# Substitutions in a minibinder against a PemK/MazF family toxin

The target was a type II toxin-antitoxin system PemK/MazF family toxin from a Solirubrobacterales bacterium.

Target sequence: MIHRGGVYEAELPGAGPHPVVVLTREEAIPVLNSVTIALVTSTRRGHPAEVRLSGEQLDLHDESVINCDDLATVPKRLLGRSRGYLSVGELANLDRALRIALDLG

Starting minibinder: SEITLEELEEALLEIVADSENREEDRSYIRAFIRQIRFLIKMKRRGKKSEEEALEYAFKQFKDLAKFIEMDEEQVGKLKEAVKDLIKNQ

Predicted complex (target, then binder):
């Protein structure tokens, strides 16, 4: 089952499996064919729309971040293996980073 | 008596039932409950010691307390419930 704040491998066109974080509001996920995701990258730029992740729990590279300036809406069928879920603190940081990235106050 | 993870979730949801930010608060509660379930699983599999699981669980509870408003009695009661869940599962 797909959850907001869940981390999954996604089969991205032309790139192969990449870790992503699901952003779509929880109650909409079961009734939509697609979900909005943010890419997880191992290249940290240090800007305020990045969220640092704990690599150990999520089976990710130590320097992994969520890049909230790099969003996409993808079919749910492209989401594969779950890597786990964001912690409370990471989810709160994600919400802040999304507001910055989208200029929502 | 023993408290279930579902009963802990219900207690937390009741605290935020009238919050002006209840959808955001519910989102943080869900994240917290998932983390506790993960820690119980890791302890049961021998991947984390009880001490490690408790340390992480209390850190998650401390982070949650930054975002939902709880009085001192609620904090004490719910922290003890978290401890019991980790130790008894």
């Amino acid at each position: 089952m797909i959850h907001r704040g869940g981390v999954y491998e996604a089969e991205l066109p032309g790139a192969g499996p990449h870790p992503v974080v699901v952003l779509t509001r929880e109650e909409a996920i079961p009734v939509l064919n697609s979900v909005t995701i943010a890419l997880v990258t191992s290249t940290r730029r240090g800007h305020p729309a990045e969220v640092r992740l704990s690599g150990e729990q999520l089976d990710l590279h130590d320097e992994s971040v969520i890049n909230c300036d790099d969003l996409a809406t993808v079919p749910k069928r492209l989401l594969g293996r779950s890597r786990g879920y964001l912690s409370v603190g990471e989810l709160a940081n994600l919400d802040r980073a999304l507001r910055i990235a989208l200029d929502l106050g | 008596s023993e408290i279930t993870l579902e009963e802990l979730e219900e207690a937390l949801l009741e605290i935020v039932a009238d919050s002006e930010n209840r959808e955001e608060d519910r989102s943080y509660i869900r994240a917290f409950i998932r983390q506790i379930r993960f820690l119980i699983k890791m302890k049961r599999r021998g991947k984390k010691s009880e001490e490690e699981a408790l340390e992480y669980a209390f850190k998650q509870f401390k982070d949650l307390a930054k975002f939902i408003e709880m009085d001192e009695e609620q904090v004490g009661k719910l922290k003890e419930a978290v401890k019991d869940l980790i130790k008894n599962q």

All structures and binding effects described here were predicted by computation, not measured.

## 1. Y28F

The substitution Y28F, in binder helix 2, was strongly disfavored by the calculation relative to the starting design. Y28 had rested against target L91 and A92 and hydrogen-bonded to target D95, whereas the mutant could not be placed reliably. Phenylalanine retained the ring, so the missing hydroxyl was the likely cause.

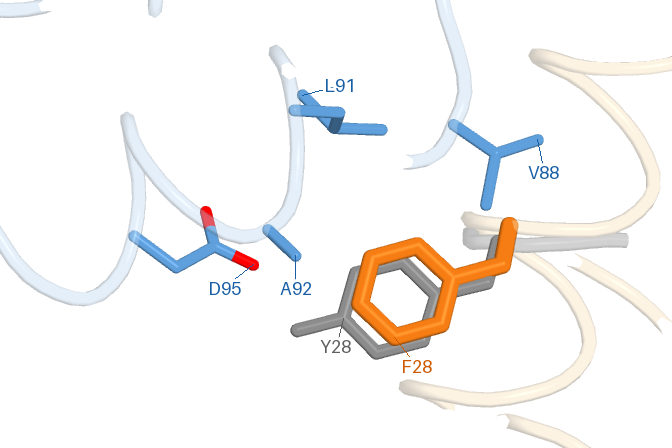
Y28F with target V88, L91, A92 and D95, showing the old side chain in gray, the new one in orange and target residues in blue. Only one of the repeated predictions is pictured each time, with dashes for its possible hydrogen bonds; the text follows the consensus of the predictions, so the two can differ.

## 2. Q35I

With Q35I, also in helix 2, predicted affinity was far lower. The glutamine had lain against target S87 and formed hydrogen bonds with target Q57 and the Y85 backbone. Isoleucine's nonpolar side chain could supply neither bond, and no dependable complex emerged.

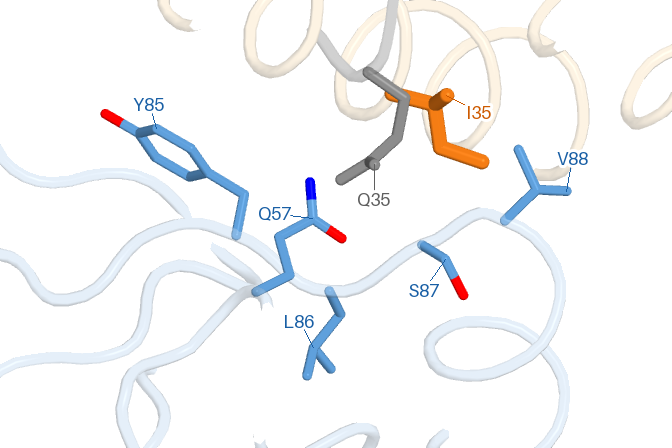
Q35I laid onto the earlier design's pose, with target Q57, Y85 and S87.

## 3. Q60Y

The helix 3 mutant Q60Y ranked far worse. Q60 had hydrogen-bonded to the backbone of target V88, and with tyrosine the binding mode became uncertain. The larger, stiffer side chain probably could not reproduce that geometry.

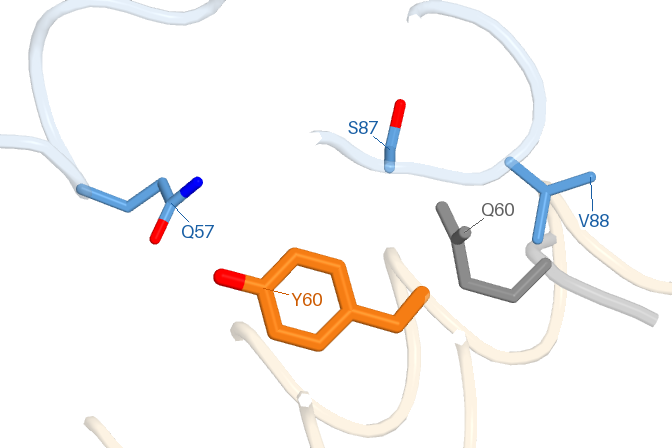
Q60Y beside target Q57, S87 and V88.

## 4. Q35T

The predicted effect of Q35T was strongly negative. As with isoleucine, the binder found no well-defined position. Threonine was polar, but probably too short to reach glutamine's partners on the target, Q57 and the Y85 backbone. Both replacements also branched at the β-carbon, which may have strained the helix.

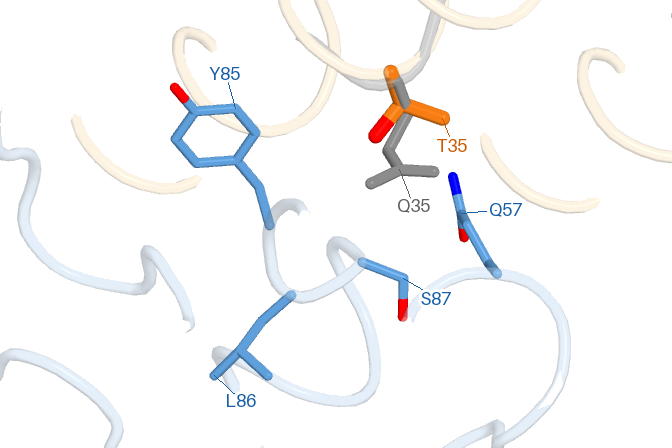
Q35T superimposed on the earlier design's pose, with target Q57, Y85 and S87.

## 5. R34A

R34A, in helix 2, was expected to hurt binding severely. The arginine had lain along target H3 and Y85, hydrogen-bonded to H3 and formed a salt bridge with target E26. Alanine offered neither the reach nor the charge, a plausible reason why the mutant had no credible placement.

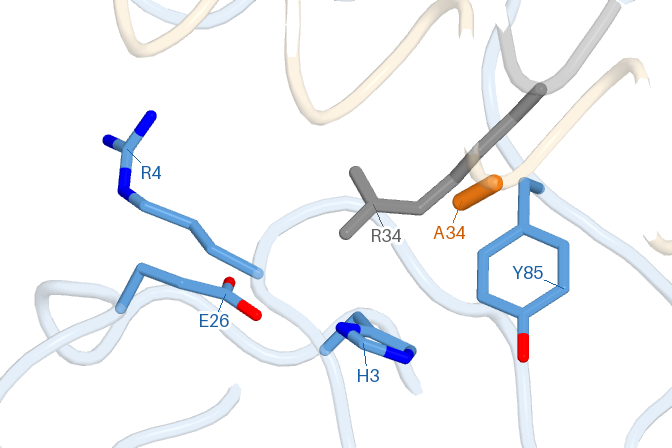
R34A with target H3, R4, E26 and Y85.

## 6. R30K

Predicted affinity was lower for R30K, in helix 2. R30 had leaned on target E26, while lysine kept no stable contact, suggesting that positive charge alone was insufficient. Binder F38 and K48 gained contacts, but binder A31 and Q35 lost their packing against target V88 and S87, respectively.

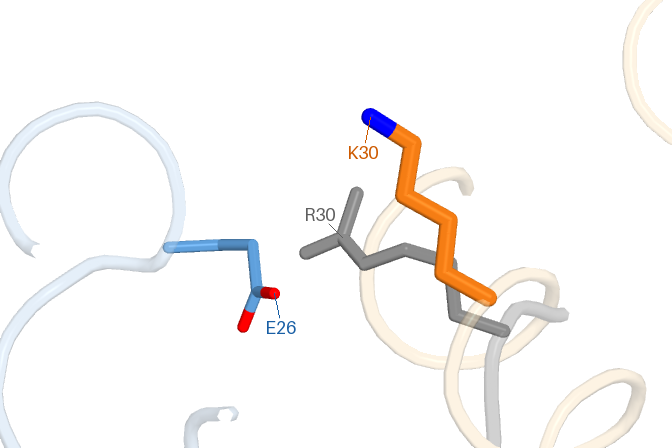
R30K next to target E26.

## 7. A31G

The calculation strongly disfavored A31G. The alanine methyl group had sat against target V88, and without it the complex was poorly defined. Glycine may have both left a gap and loosened helix 2.

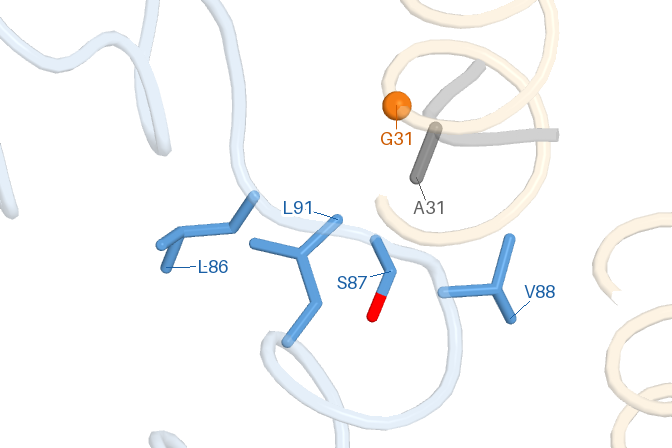
A31G with target L86, S87, V88 and L91.

## 8. F32Y

F32Y, in helix 2, ranked worse. Either ring touched target V88, but binder R30, A31 and F38 lost their packing against target E26, V88 and Q57, respectively, while binder Q35 and F38 gained contacts along target G84 to L86. Accommodating a hydroxyl near the nonpolar valine may have shifted the helix.

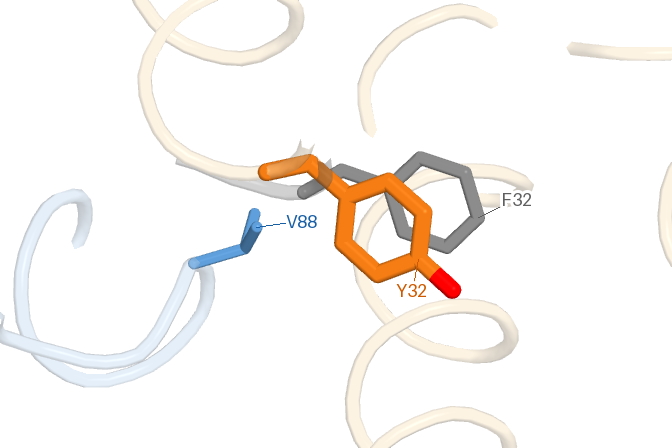
F32Y beside target V88.

## 9. L64A

The predicted effect of L64A, in helix 3, was neutral. Leucine had only grazed target V88, and alanine packed against it, so a large side chain seemed unnecessary here. The starting sequence remained the best design so far.

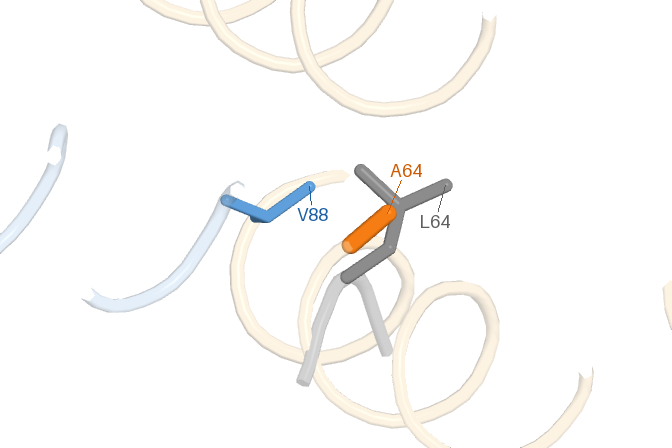
L64A with target V88.

## 10. E23D

E23D, in helix 2, ranked about the same and was not kept. Aspartate, like glutamate, placed a negative charge near target E27, so any repulsion presumably persisted. Binder F32 lost its contact with target V88 at no evident cost.

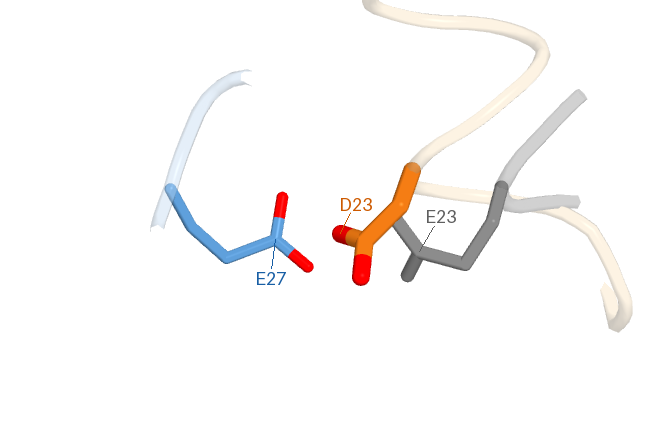
E23D near target E27.

## 11. Y56K

Y56K, in helix 3, was favored by the calculation, and this mutant became the best design so far. Tyrosine had hydrogen-bonded to target Q57, whereas lysine had no lasting partner on the target, and binder F32 no longer packed against target V88. These losses did not explain the gain.

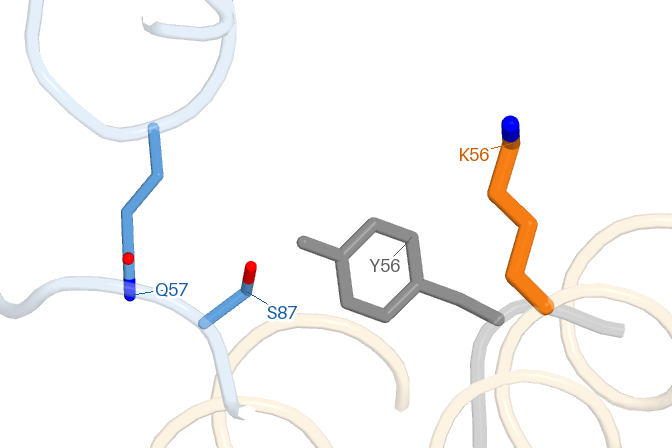
Y56K with target Q57 and S87.

## 12. S27N

Adding S27N to Y56K gave higher predicted affinity, and both were carried forward. In helix 2, serine had only brushed target L91, while asparagine lightly touched target R4 as well. Binder Q35 lost its hydrogen bond to target Q57. The longer amide may have fitted this spot better, although such faint contacts left the cause unclear.

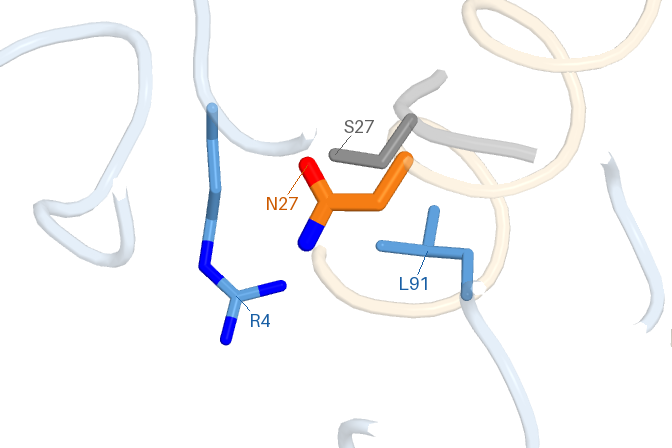
S27N with target R4 and L91.

## 13. F67R

F67R, in helix 3, ranked far worse than the best design so far. Phenylalanine had covered target V88 and A92, but arginine retained only A92. A charged group was probably a poor match for this nonpolar patch, and the return of the bond between binder Q35 and target Q57 did not compensate.

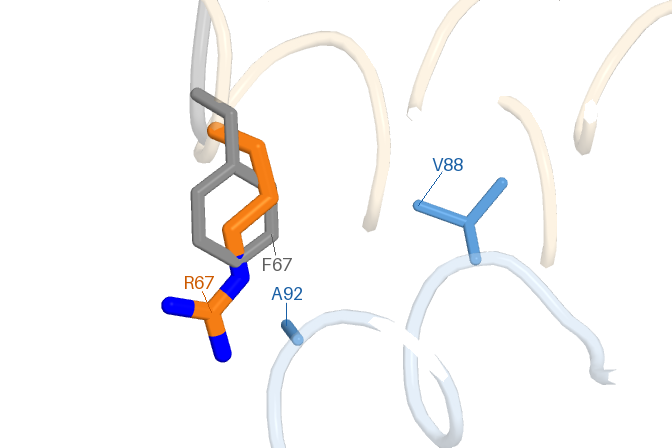
F67R beside target V88 and A92.

## 14. E23Q

Predicted affinity was essentially unchanged by E23Q, which was not retained. Glutamine replaced the like-charge pairing with target E27 by a hydrogen bond. Together with E23D, this suggested that the position mattered little, perhaps because water screened its interactions.

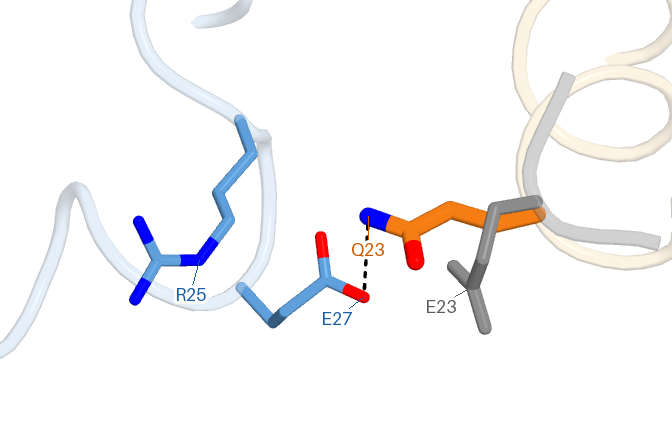
E23Q with target R25 and E27.

## 15. F38Y

F38Y, in helix 2, was expected to help, and it joined Y56K and S27N in the best design so far. Tyrosine lay against target Q57 as phenylalanine had, and binder Q35 regained its hydrogen bond to that residue. The hydroxyl may have suited this polar target loop, although it showed no hydrogen bond of its own to the target.

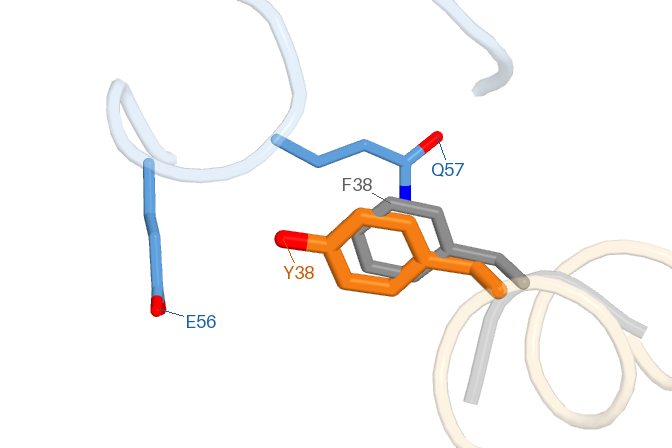
F38Y next to target E56 and Q57.

## 16. R34P

R34P had a strongly negative predicted effect. In the best design so far, R34 still packed against target H3 and Y85 and hydrogen-bonded to H3, though without the earlier salt bridge. The mutant yielded no trustworthy complex. As with alanine, losing the long side chain was a likely cause, and proline may also have distorted helix 2.

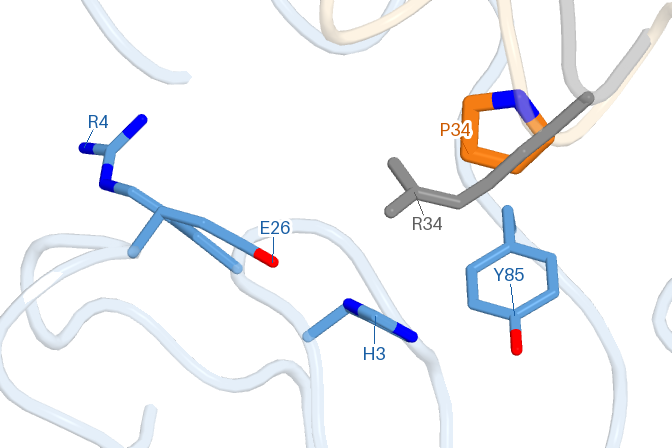
R34P overlaid on the earlier design's pose, with target H3, R4, E26 and Y85.

## 17. N27W

N27W was heavily disfavored by the calculation. Asparagine had made only glancing contact with target R4, E26 and L91, and with tryptophan the binder could not be positioned with confidence. A site that accepted serine and asparagine probably lacked room for an indole ring.

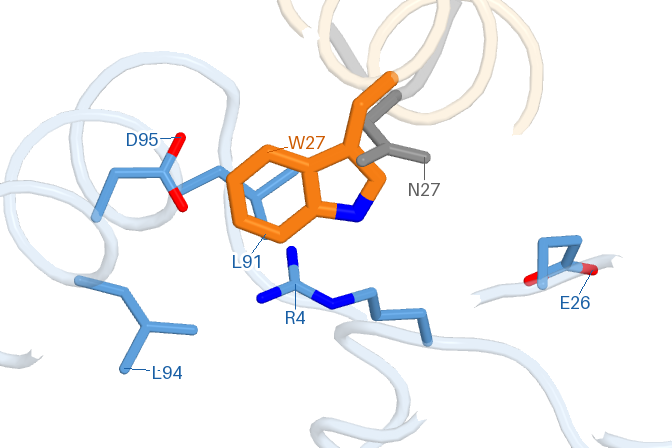
N27W with target R4, E26, L91, L94 and D95.

## The final design and the target's preferences

The best design overall was: SEITLEELEEALLEIVADSENREEDRNYIRAFIRQIRYLIKMKRRGKKSEEEALEKAFKQFKDLAKFIEMDEEQVGKLKEAVKDLIKNQ

It carried S27N, F38Y and Y56K, ranked far better than the starting design and had a confidently predicted interface. Its model included salt bridges absent at the start, from binder R30 to target E27 and from binder K48 to target E56, although binder E52 also brought a like charge near E56.

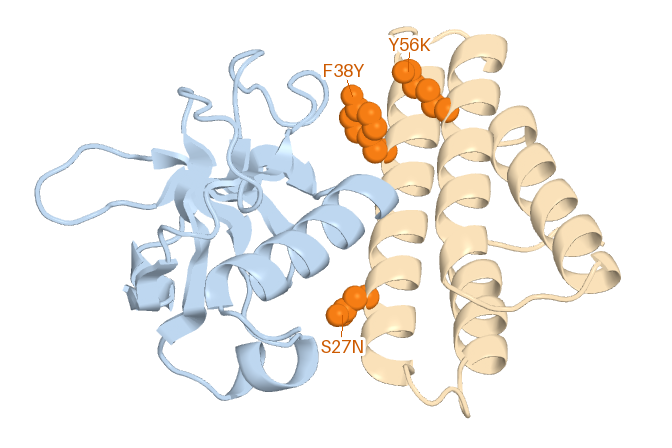
The whole final complex, with the target in pale blue, the binder in pale orange and the side chains that differ from the start as orange spheres.

The predictions favored a binder that covered the target's nonpolar helical patch of V88, L91 and A92 and made well-placed hydrogen bonds around it. On the binder, the patch called for a small methyl group at A31, nonpolar rings at F32 and F67, and a tyrosine at position 28 whose hydroxyl reached target D95. Around it, the calculation preferred glutamines at binder positions 35 and 60, which bonded to the target backbone, and arginines at 30 and 34, the former facing target E26 and E27 and the latter target H3 and Y85.

The predicted gains came from asparagine at binder position 27, tyrosine at 38 and lysine at 56, while positions 23 and 64 tolerated the substitutions tried. The predictions argued against shortening the side chains at 30, 34 or 35, placing glycine or proline on the contact face of helix 2, introducing bulky rings at 27 or 60, and adding polarity or charge at 32 or 67 beside target V88.